# Editing a minibinder against osmotically inducible protein C

Let's begin with a phenylalanine. It sits on a helix of our target, osmotically inducible protein C from Sporolactobacillus, and an 81-residue minibinder gathers side chains around it. Every structure here is computed, and so is every conclusion about binding; nothing is measured.

Here is the target: MELIQPSEALELVHANGNWLLDRESGFSPVQLVAASAASCSTYVFEKLLDDRGIPYEMKKVLFEYQLDVYYPNPVSQIDVRFYLKTRDRDCEEIKQVFFQIAENCPVIQSLHPRIKTNAFIVFI

And here is the starting binder: SPTPADIIADRRLSRLERIFEEEGDAYLEELLEGVLEVIAWYSENGITETEDGEYRLNLSLPQRMFTLKFKLERRIEARNQ

Structure prediction before any mutation:
């Protein structure tokens, strides 16, 4: 993998178009830490639901992060909200699947545990 | 903010992590049994309903639980080779 800097913004080289790694023209490195946790958790959650044959529709996934107030202001918290349309009868089984995200998510497993990561299901 | 279940799980898990750190491979099966008990308890008690009707799970505590479980399982497997 390659980083280049043809302008002020770093670019992550990709055959389908480079990624701009700054907040103004793309996503900052800190935003990518949070996005990696949120996206990996989403893929794992969906795979586990699919494996159980549970019908669902993931309407949206929202996520936020917080920084520690002390320099160098590392990520201290990541919150992920899954907006999920399902049958009412599947709610308890979906909660069991939800618990299994941490076991099966390589990005969550890679984070330092001092980073508080919370996940939320919003049944719609 | 941590729930009462998070506080209980954190205390139980921290004790197991400390024993593993201090005693190494002396108590592998006992530690594995202990972490499996914490996992089972937290799977029943860790998901909470918020005031807004959302269902919240701390992912960092299960992350630590499964990290310890996998380490212990690999150590037991290696010893039994």
């Amino acid at each position: 993998m390659e980083l280049i800097q043809p302008s002020e913004a770093l670019e992550l080289v990709h055959a389908n178009g480079n990624w701009l790694l700054d907040r103004e023209s793309g996503f900052s490195p800190v935003q990518l830490v949070a996005a990696s946790a949120a996206s990996c958790s989403t893929y794992v959650f969906e795979k586990l639901l699919d494996d159980r044959g549970i019908p669902y529709e993931m309407k949206k996934v929202l996520f936020e992060y917080q920084l520690d107030v002390y320099y160098p202001n590392p990520v201290s918290q990541i919150d992920v909200r899954f907006y999920l349309k399902t049958r009412d009868r599947d709610c308890e089984e979906i909660k069991q699947v939800f618990f299994q995200i941490a076991e099966n998510c390589p990005v969550i497993q890679s984070l330092h545990p001092r980073i508080k990561t919370n996940a939320f299901i919003v049944f719609i | 903010s941590p729930t009462p279940a998070d506080i209980i799980a954190d205390r139980r898990l921290s004790r197991l992590e400390r024993i593993f750190e201090e005693e190494g491979d002396a108590y592998l099966e006992e530690l594995l049994e202990g972490v499996l008990e914490v996992i089972a308890w937290y799977s029943e008690n860790g998901i909470t309903e918020t005031e807004d009707g959302e269902y919240r799970l701390n992912l960092s505590l299960p992350q630590r639980m499964f990290t310890l479980k996998f380490k212990l399982e690999r150590r037991i497997e290696a010893r039994n080779q």

That phenylalanine is target F99, approached by the binder's second and third helices. Next door, the binder's second strand pairs, backbone to backbone, with the target strand running through T117, A119 and I121. We will compare each candidate with the baseline, meaning the best design up to that point.

## Y55→I and R56→Y

If we introduce Y55→I and R56→Y, what we will see is tighter predicted binding. Both sit on the binder's second strand. I55 keeps the tyrosine's contacts and adds target F98. Y56, like the arginine, hydrogen-bonds to target N118 and touches F120, but it also rests against N118. Both new residues suit strands, which may help, though we cannot divide the credit. This becomes the baseline.

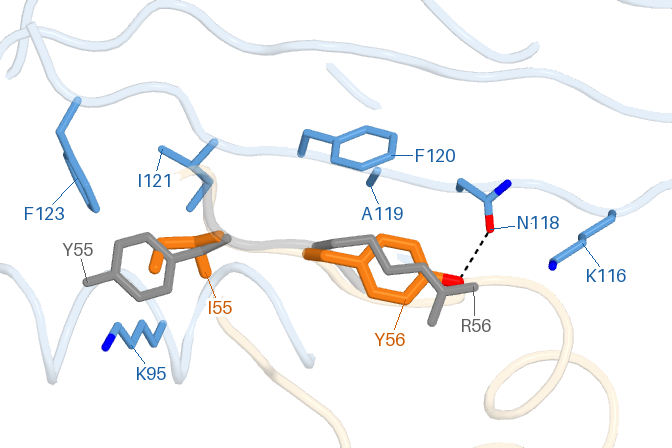
Y55→I and R56→Y, with old side chains gray, new ones orange, and target residues including K95, N118 and F120 blue. Only one of the repeated predictions is pictured each time, with dashes for its possible hydrogen bonds; only those that persist from model to model count as bonds in the text.

## P2→D

P2→D is predicted to be binding-neutral. The proline, in the binder's opening loop, has no lasting target contact, while the aspartate forms a salt bridge with target K116. Perhaps the pairing only repays the cost of shedding water. The baseline stays.

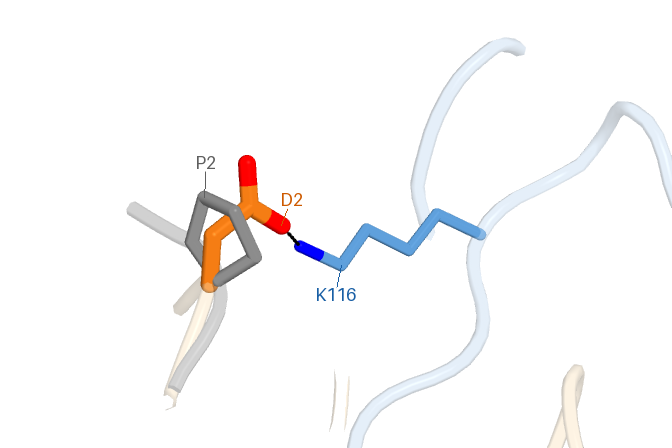
P2→D beside target K116.

## L57→Y

What L57→Y does, basically, is sharply reduce predicted binding. On the second strand, the leucine lies against target F98 and F99. Tyrosine keeps both and even adds a hydrogen bond to the F99 backbone, so the contacts alone don't explain the loss. A larger, more polar side chain may fit this greasy spot poorly. We keep leucine.

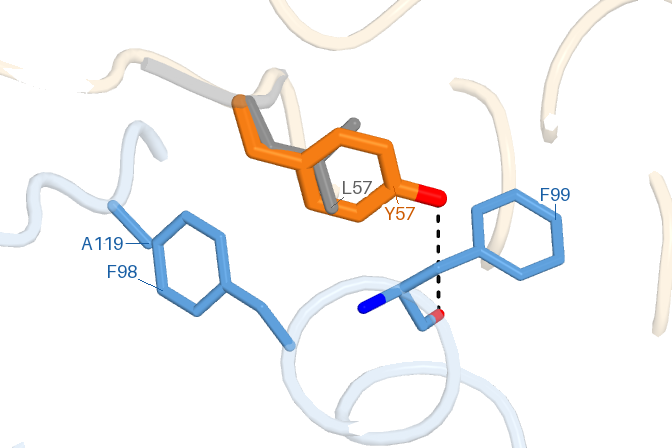
L57→Y with target F98, F99 and A119.

## P2→D, S43→R and K71→E

Introduce P2→D, S43→R and K71→E, and what you get is an improvement in predicted binding. On the second helix, R43 retains serine's contact with target F99 and extends to Q96. D2 again pairs with target K116, while position 71, on the third helix, has no steady partner either way. Since P2→D alone is neutral, the other edits probably contribute. All three go forward.

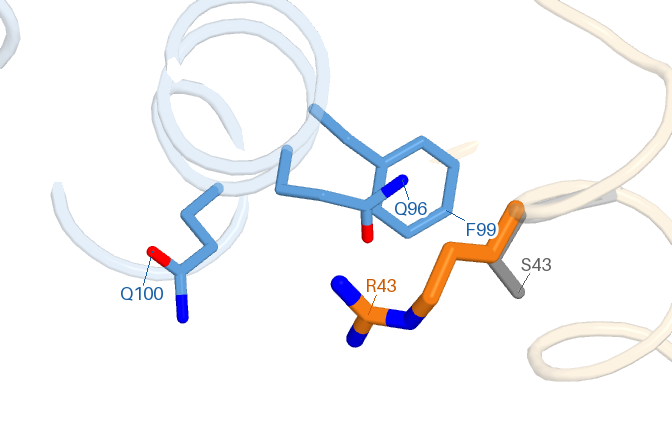
S43→R with target Q96, F99 and Q100.

## E21→D

Per the model, binding after E21→D moves neither up nor down relative to the baseline. This first-helix side chain gets shorter but keeps its charge, and neither version engages the target. We keep glutamate.

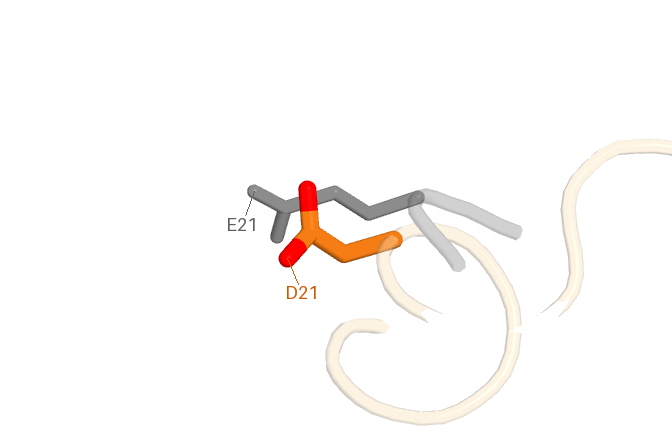
E21→D, with no target residue near enough to draw.

## S1→E, Q63→L and R64→A

The modeled complex suggests that S1→E, Q63→L and R64→A greatly loosen binding. On the third helix, Q63 hydrogen-bonds to the backbone of target I108 and L111, which leucine's side chain cannot do. A64 gives up arginine's contact with target P113, and E1 loses a backbone hydrogen bond to target K116. Any of these could matter, and the baseline stands.

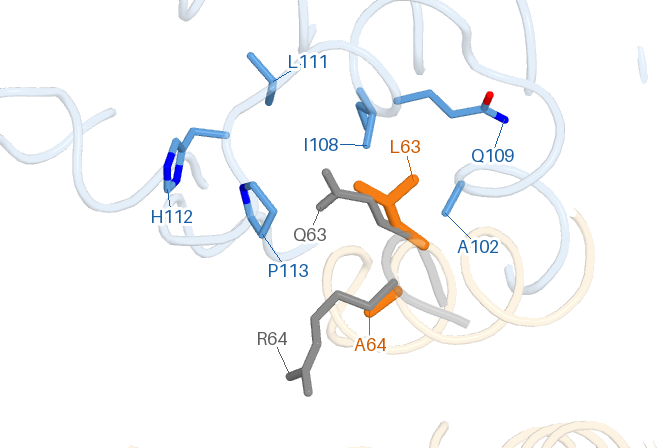
Q63→L and R64→A near target I108, Q109, L111 and P113.

## I47→E and L57→M

If we introduce I47→E and L57→M, what we will see is much looser predicted binding. The binder's loop residue I47 touches target K95 and F99; glutamate loses F99 and comes close to target E92, a like charge. M57 keeps leucine's partners, though with a more flexible chain. Repulsion is a plausible cause, but methionine may share the blame. Neither edit is kept.

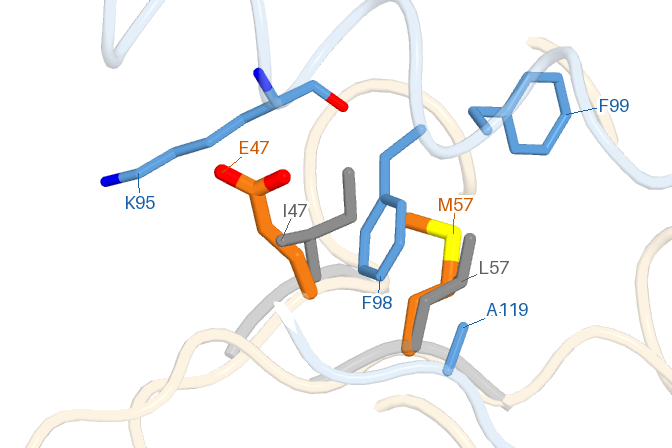
I47→E and L57→M with target K95, F98, F99 and A119.

## I55→A and S60→V

The pair I55→A and S60→V is a loss for predicted binding. A55 preserves the strand pairing but no longer reaches target K95, F98 or F123. Early in the third helix, V60 trades serine's hydrogen bonds to the backbone of target I115 and T117 for nonpolar contact with P113, K116 and T117. Binder D2 also loses its salt bridge. We discard both edits.

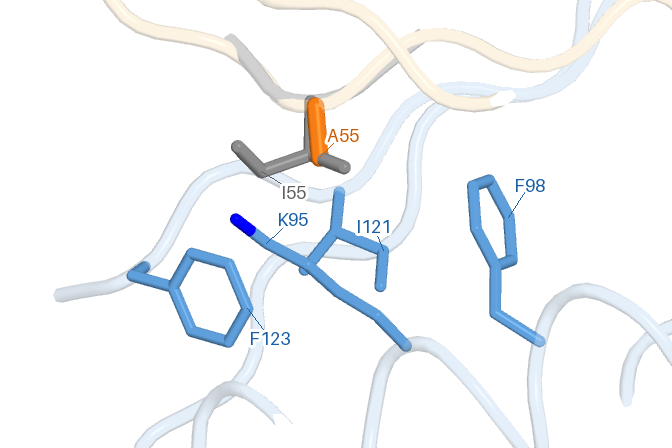
I55→A with target K95, F98, I121 and F123.

## S1→R, N58→S and L59→R

What S1→R, N58→S and L59→R do, basically, is cut predicted binding severely. L59, at the start of the third helix, nestles among target I101, T117 and A119. Arginine loses I101, reaches target V80 and hydrogen-bonds to target S41, probably at the price of burying a charge. Binder position 58 only grazes the target either way, and R1 loses the hydrogen bond to target K116. The baseline holds.

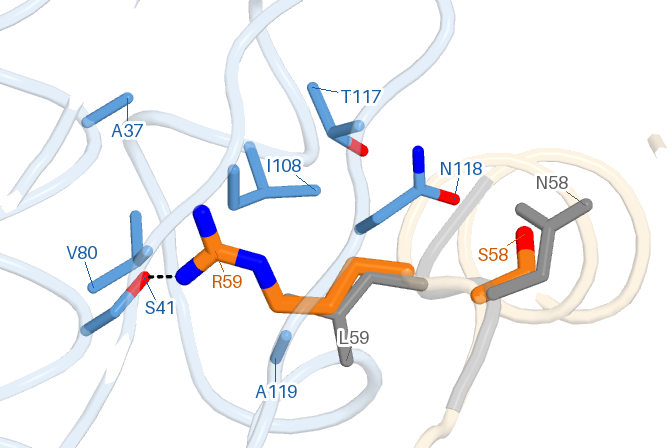
L59→R and N58→S near target S41, V80, T117 and N118.

## S1→D

Introduce S1→D and what you get is no shift in predicted binding. The binder's first residue loses its hydrogen bond to target K116, and neighboring D2 loses its salt bridge. That suggests these terminal contacts contribute little. We stay with serine.

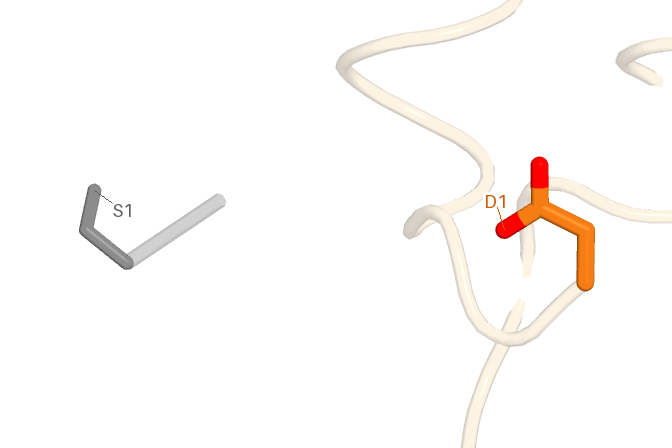
S1→D, with the old binder laid onto the new pose and no target residue near enough to draw.

## S60→Y

Per the model, binding after S60→Y moves steeply downward from the baseline. Serine's small hydroxyl reaches the backbone of target I115 and T117. Tyrosine loses those hydrogen bonds and leans on target K116, whose salt bridge to binder D2 disappears. There seems to be little room for a ring so close to the target's backbone. Serine stays.

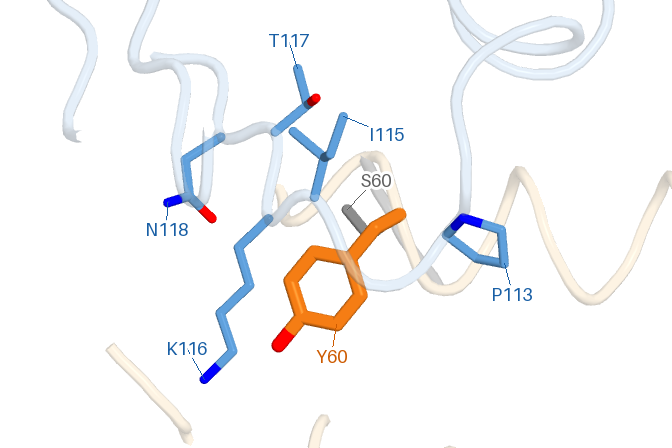
S60→Y near target I115, K116 and T117.

## Y56→F, L59→F and F66→M

The modeled complex suggests that Y56→F, L59→F and F66→M loosen binding a great deal. F56 loses the hydrogen bond to target N118, while M66, on the third helix, still meets target E103. F59 touches more than leucine does, adding target F98, A102 and I108. But extra contact can mean crowding, which may be happening here. The edits aren't separated, and none is kept.

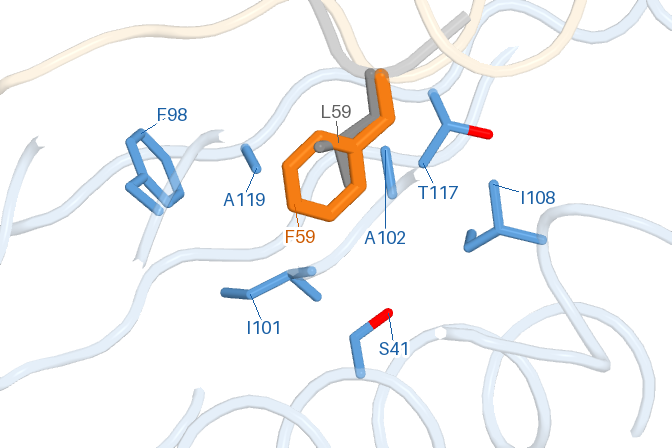
L59→F among target F98, I101, A102 and I108.

## P62→A

If we introduce P62→A, what we will see is tighter predicted binding. On the third helix, proline rests against target A102, which alanine only brushes. Around it, binder L59 gains target I108, R43 hydrogen-bonds to target Q96, and S60 exchanges its bond to target I115 for contact with K116. Removing a rigid proline plausibly lets the helix settle. This is our new baseline.

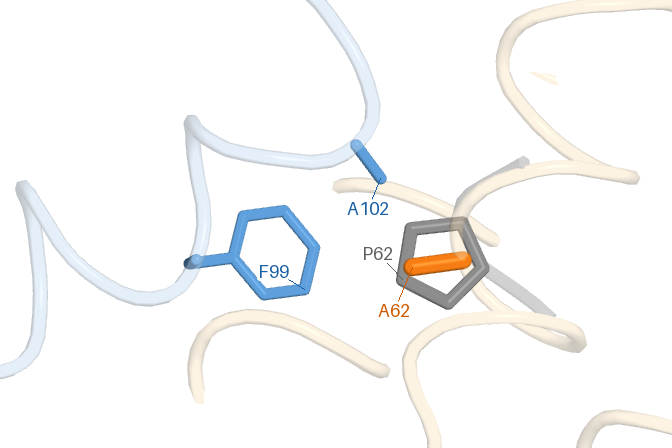
P62→A with target F99 and A102.

## R43→T and R64→L

Together, R43→T and R64→L are a large loss for predicted binding. T43 holds on to target F99 but lets go of Q96. L64 still touches target P113, though without arginine's charge, and binder I55 loses some contact with target I121. This candidate alone cannot tell us which edit costs more. Both arginines remain.

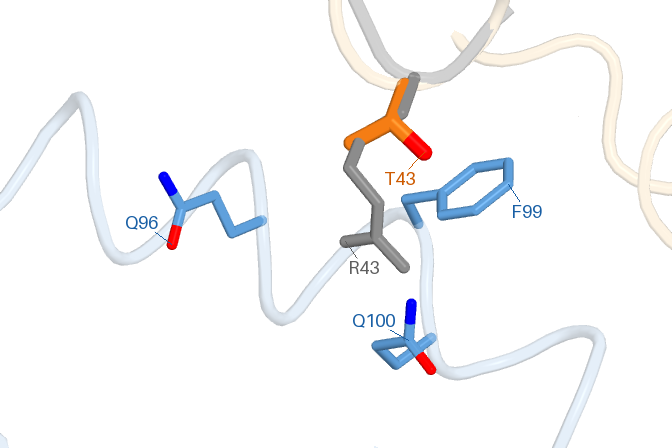
R43→T with target Q96, F99 and Q100.

## R43→P

What R43→P does, basically, is leave predicted binding as it was. Proline also keeps target F99 and gives up Q96, while binder A62 and M65 now meet F99. So the Q96 contact looks dispensable, which casts suspicion on R64→L in the previous candidate without proving it responsible. The baseline is unchanged.

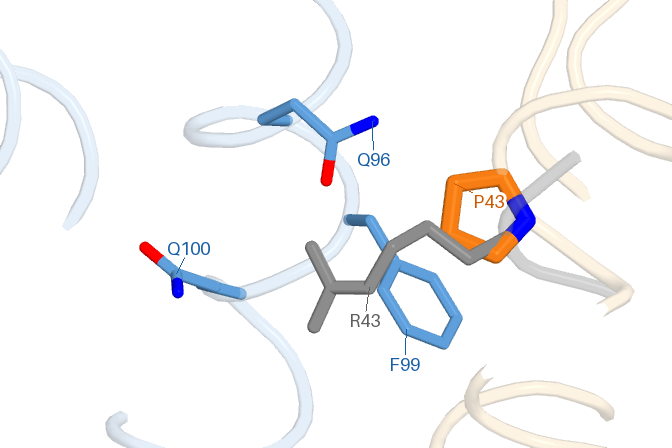
R43→P with target Q96, F99 and Q100.

## Y56→Q

Introduce Y56→Q and what you get is a decline in predicted binding. Glutamine still touches target F120, but it neither hydrogen-bonds to N118 nor lies against it. Tyrosine's broad ring, tipped with a hydroxyl, apparently spans these strand neighbors better than a flexible amide does. We keep it.

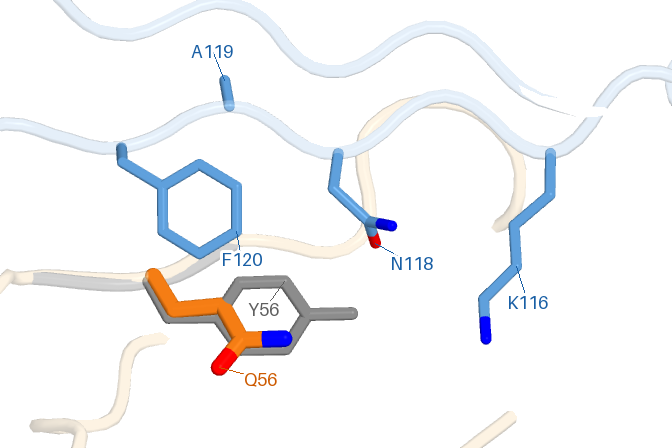
Y56→Q near target N118 and F120.

## L57→F, A62→M and K69→Y

Per the model, binding after L57→F, A62→M and K69→Y falls far below the baseline. F57 keeps leucine's partners, target F98 and F99, while M62 now presses on target F99 and A102. Farther along the third helix, Y69 loses lysine's faint contact with target E103. Two enlarged side chains may be competing for space around F99. None goes forward.

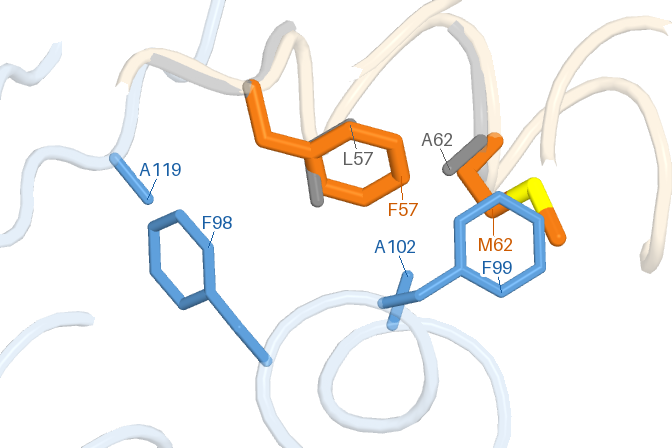
L57→F and A62→M with target F98, F99, A102 and A119.

## S1→D, E54→P and F70→Y

The modeled complex suggests that S1→D, E54→P and F70→Y loosen binding drastically. On the second strand, E54 forms a salt bridge with target R81 and touches V122; proline exchanges both for target F120. On the third helix, Y70 gains a hydrogen bond to target E103. With S1→D neutral earlier, the likeliest culprit is proline, which generally suits strands poorly. We keep the baseline.

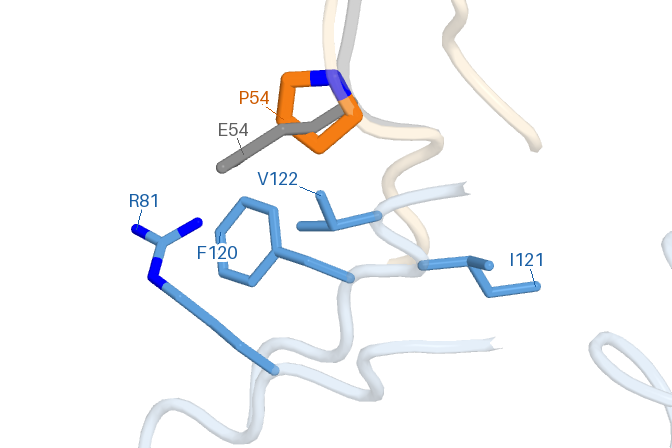
E54→P with target R81, F120, I121 and V122.

## I47→M, R64→V and T67→K

If we introduce I47→M, R64→V and T67→K, what we will see is looser predicted binding. M47 still meets target K95 and F99, and V64 still meets target P113. On the third helix, T67's hydrogen bond to target Q109 gives way to one from lysine to that residue's backbone. Such similar contacts offer no clear explanation, and the edits are dropped.

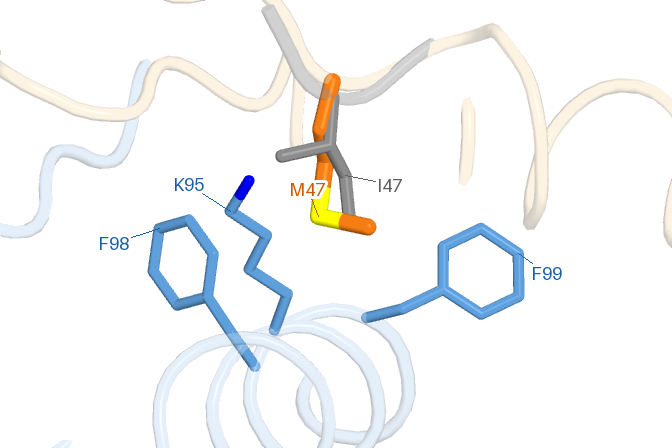
I47→M with target K95, F98 and F99.

## What this target wants

The best design overall is the P62→A candidate, which also carries P2→D, S43→R, Y55→I, R56→Y and K71→E. It is predicted to bind far better than the start.

Here is its sequence: SDTPADIIADRRLSRLERIFEEEGDAYLEELLEGVLEVIAWYRENGITETEDGEIYLNLSLAQRMFTLKFELERRIEARNQ

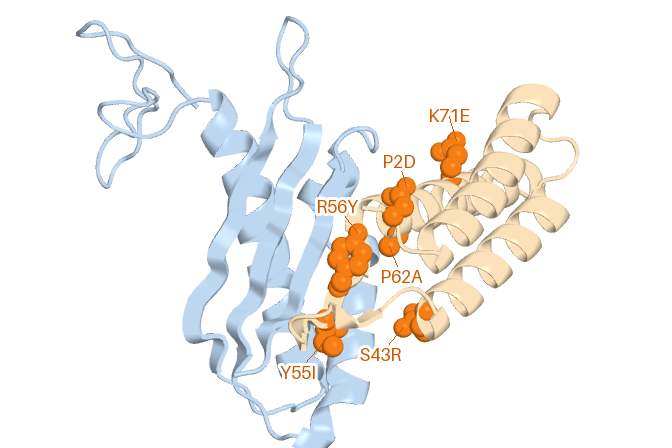
The final complex, with the target pale blue, the binder pale orange, and side chains that differ from the start as orange spheres.

The predictions favor a binder strand paired with the target's, carrying glutamate at 54 for target R81, isoleucine at 55 for target F98 and F123, and tyrosine at 56 across target N118 and F120. They favor leucine at binder 57, against target F98 and F99, and at 59, against target I101 and I108. Binder I39, Y42, I47 and F66 complete the hydrophobic cover around target F99.

On the binder's third helix, the models prefer a small serine at 60 and a glutamine at 63, both hydrogen-bonding to the target's backbone, and alanine over proline at 62. Binder R64 looks worth keeping, since every candidate replacing it fares worse, though always alongside other edits. Binder positions 1, 2, 21 and 43 each tolerate a substitution.

The predictions argue most directly against tyrosine at binder 57 or 60 and glutamine at 56. From combined edits, they also caution against proline at 54, a negative charge at 47 near target E92, extra bulk at 57 and 62, and a ring or a charge at 59. At this site, they favor side chains that fit over those that simply touch more of the target.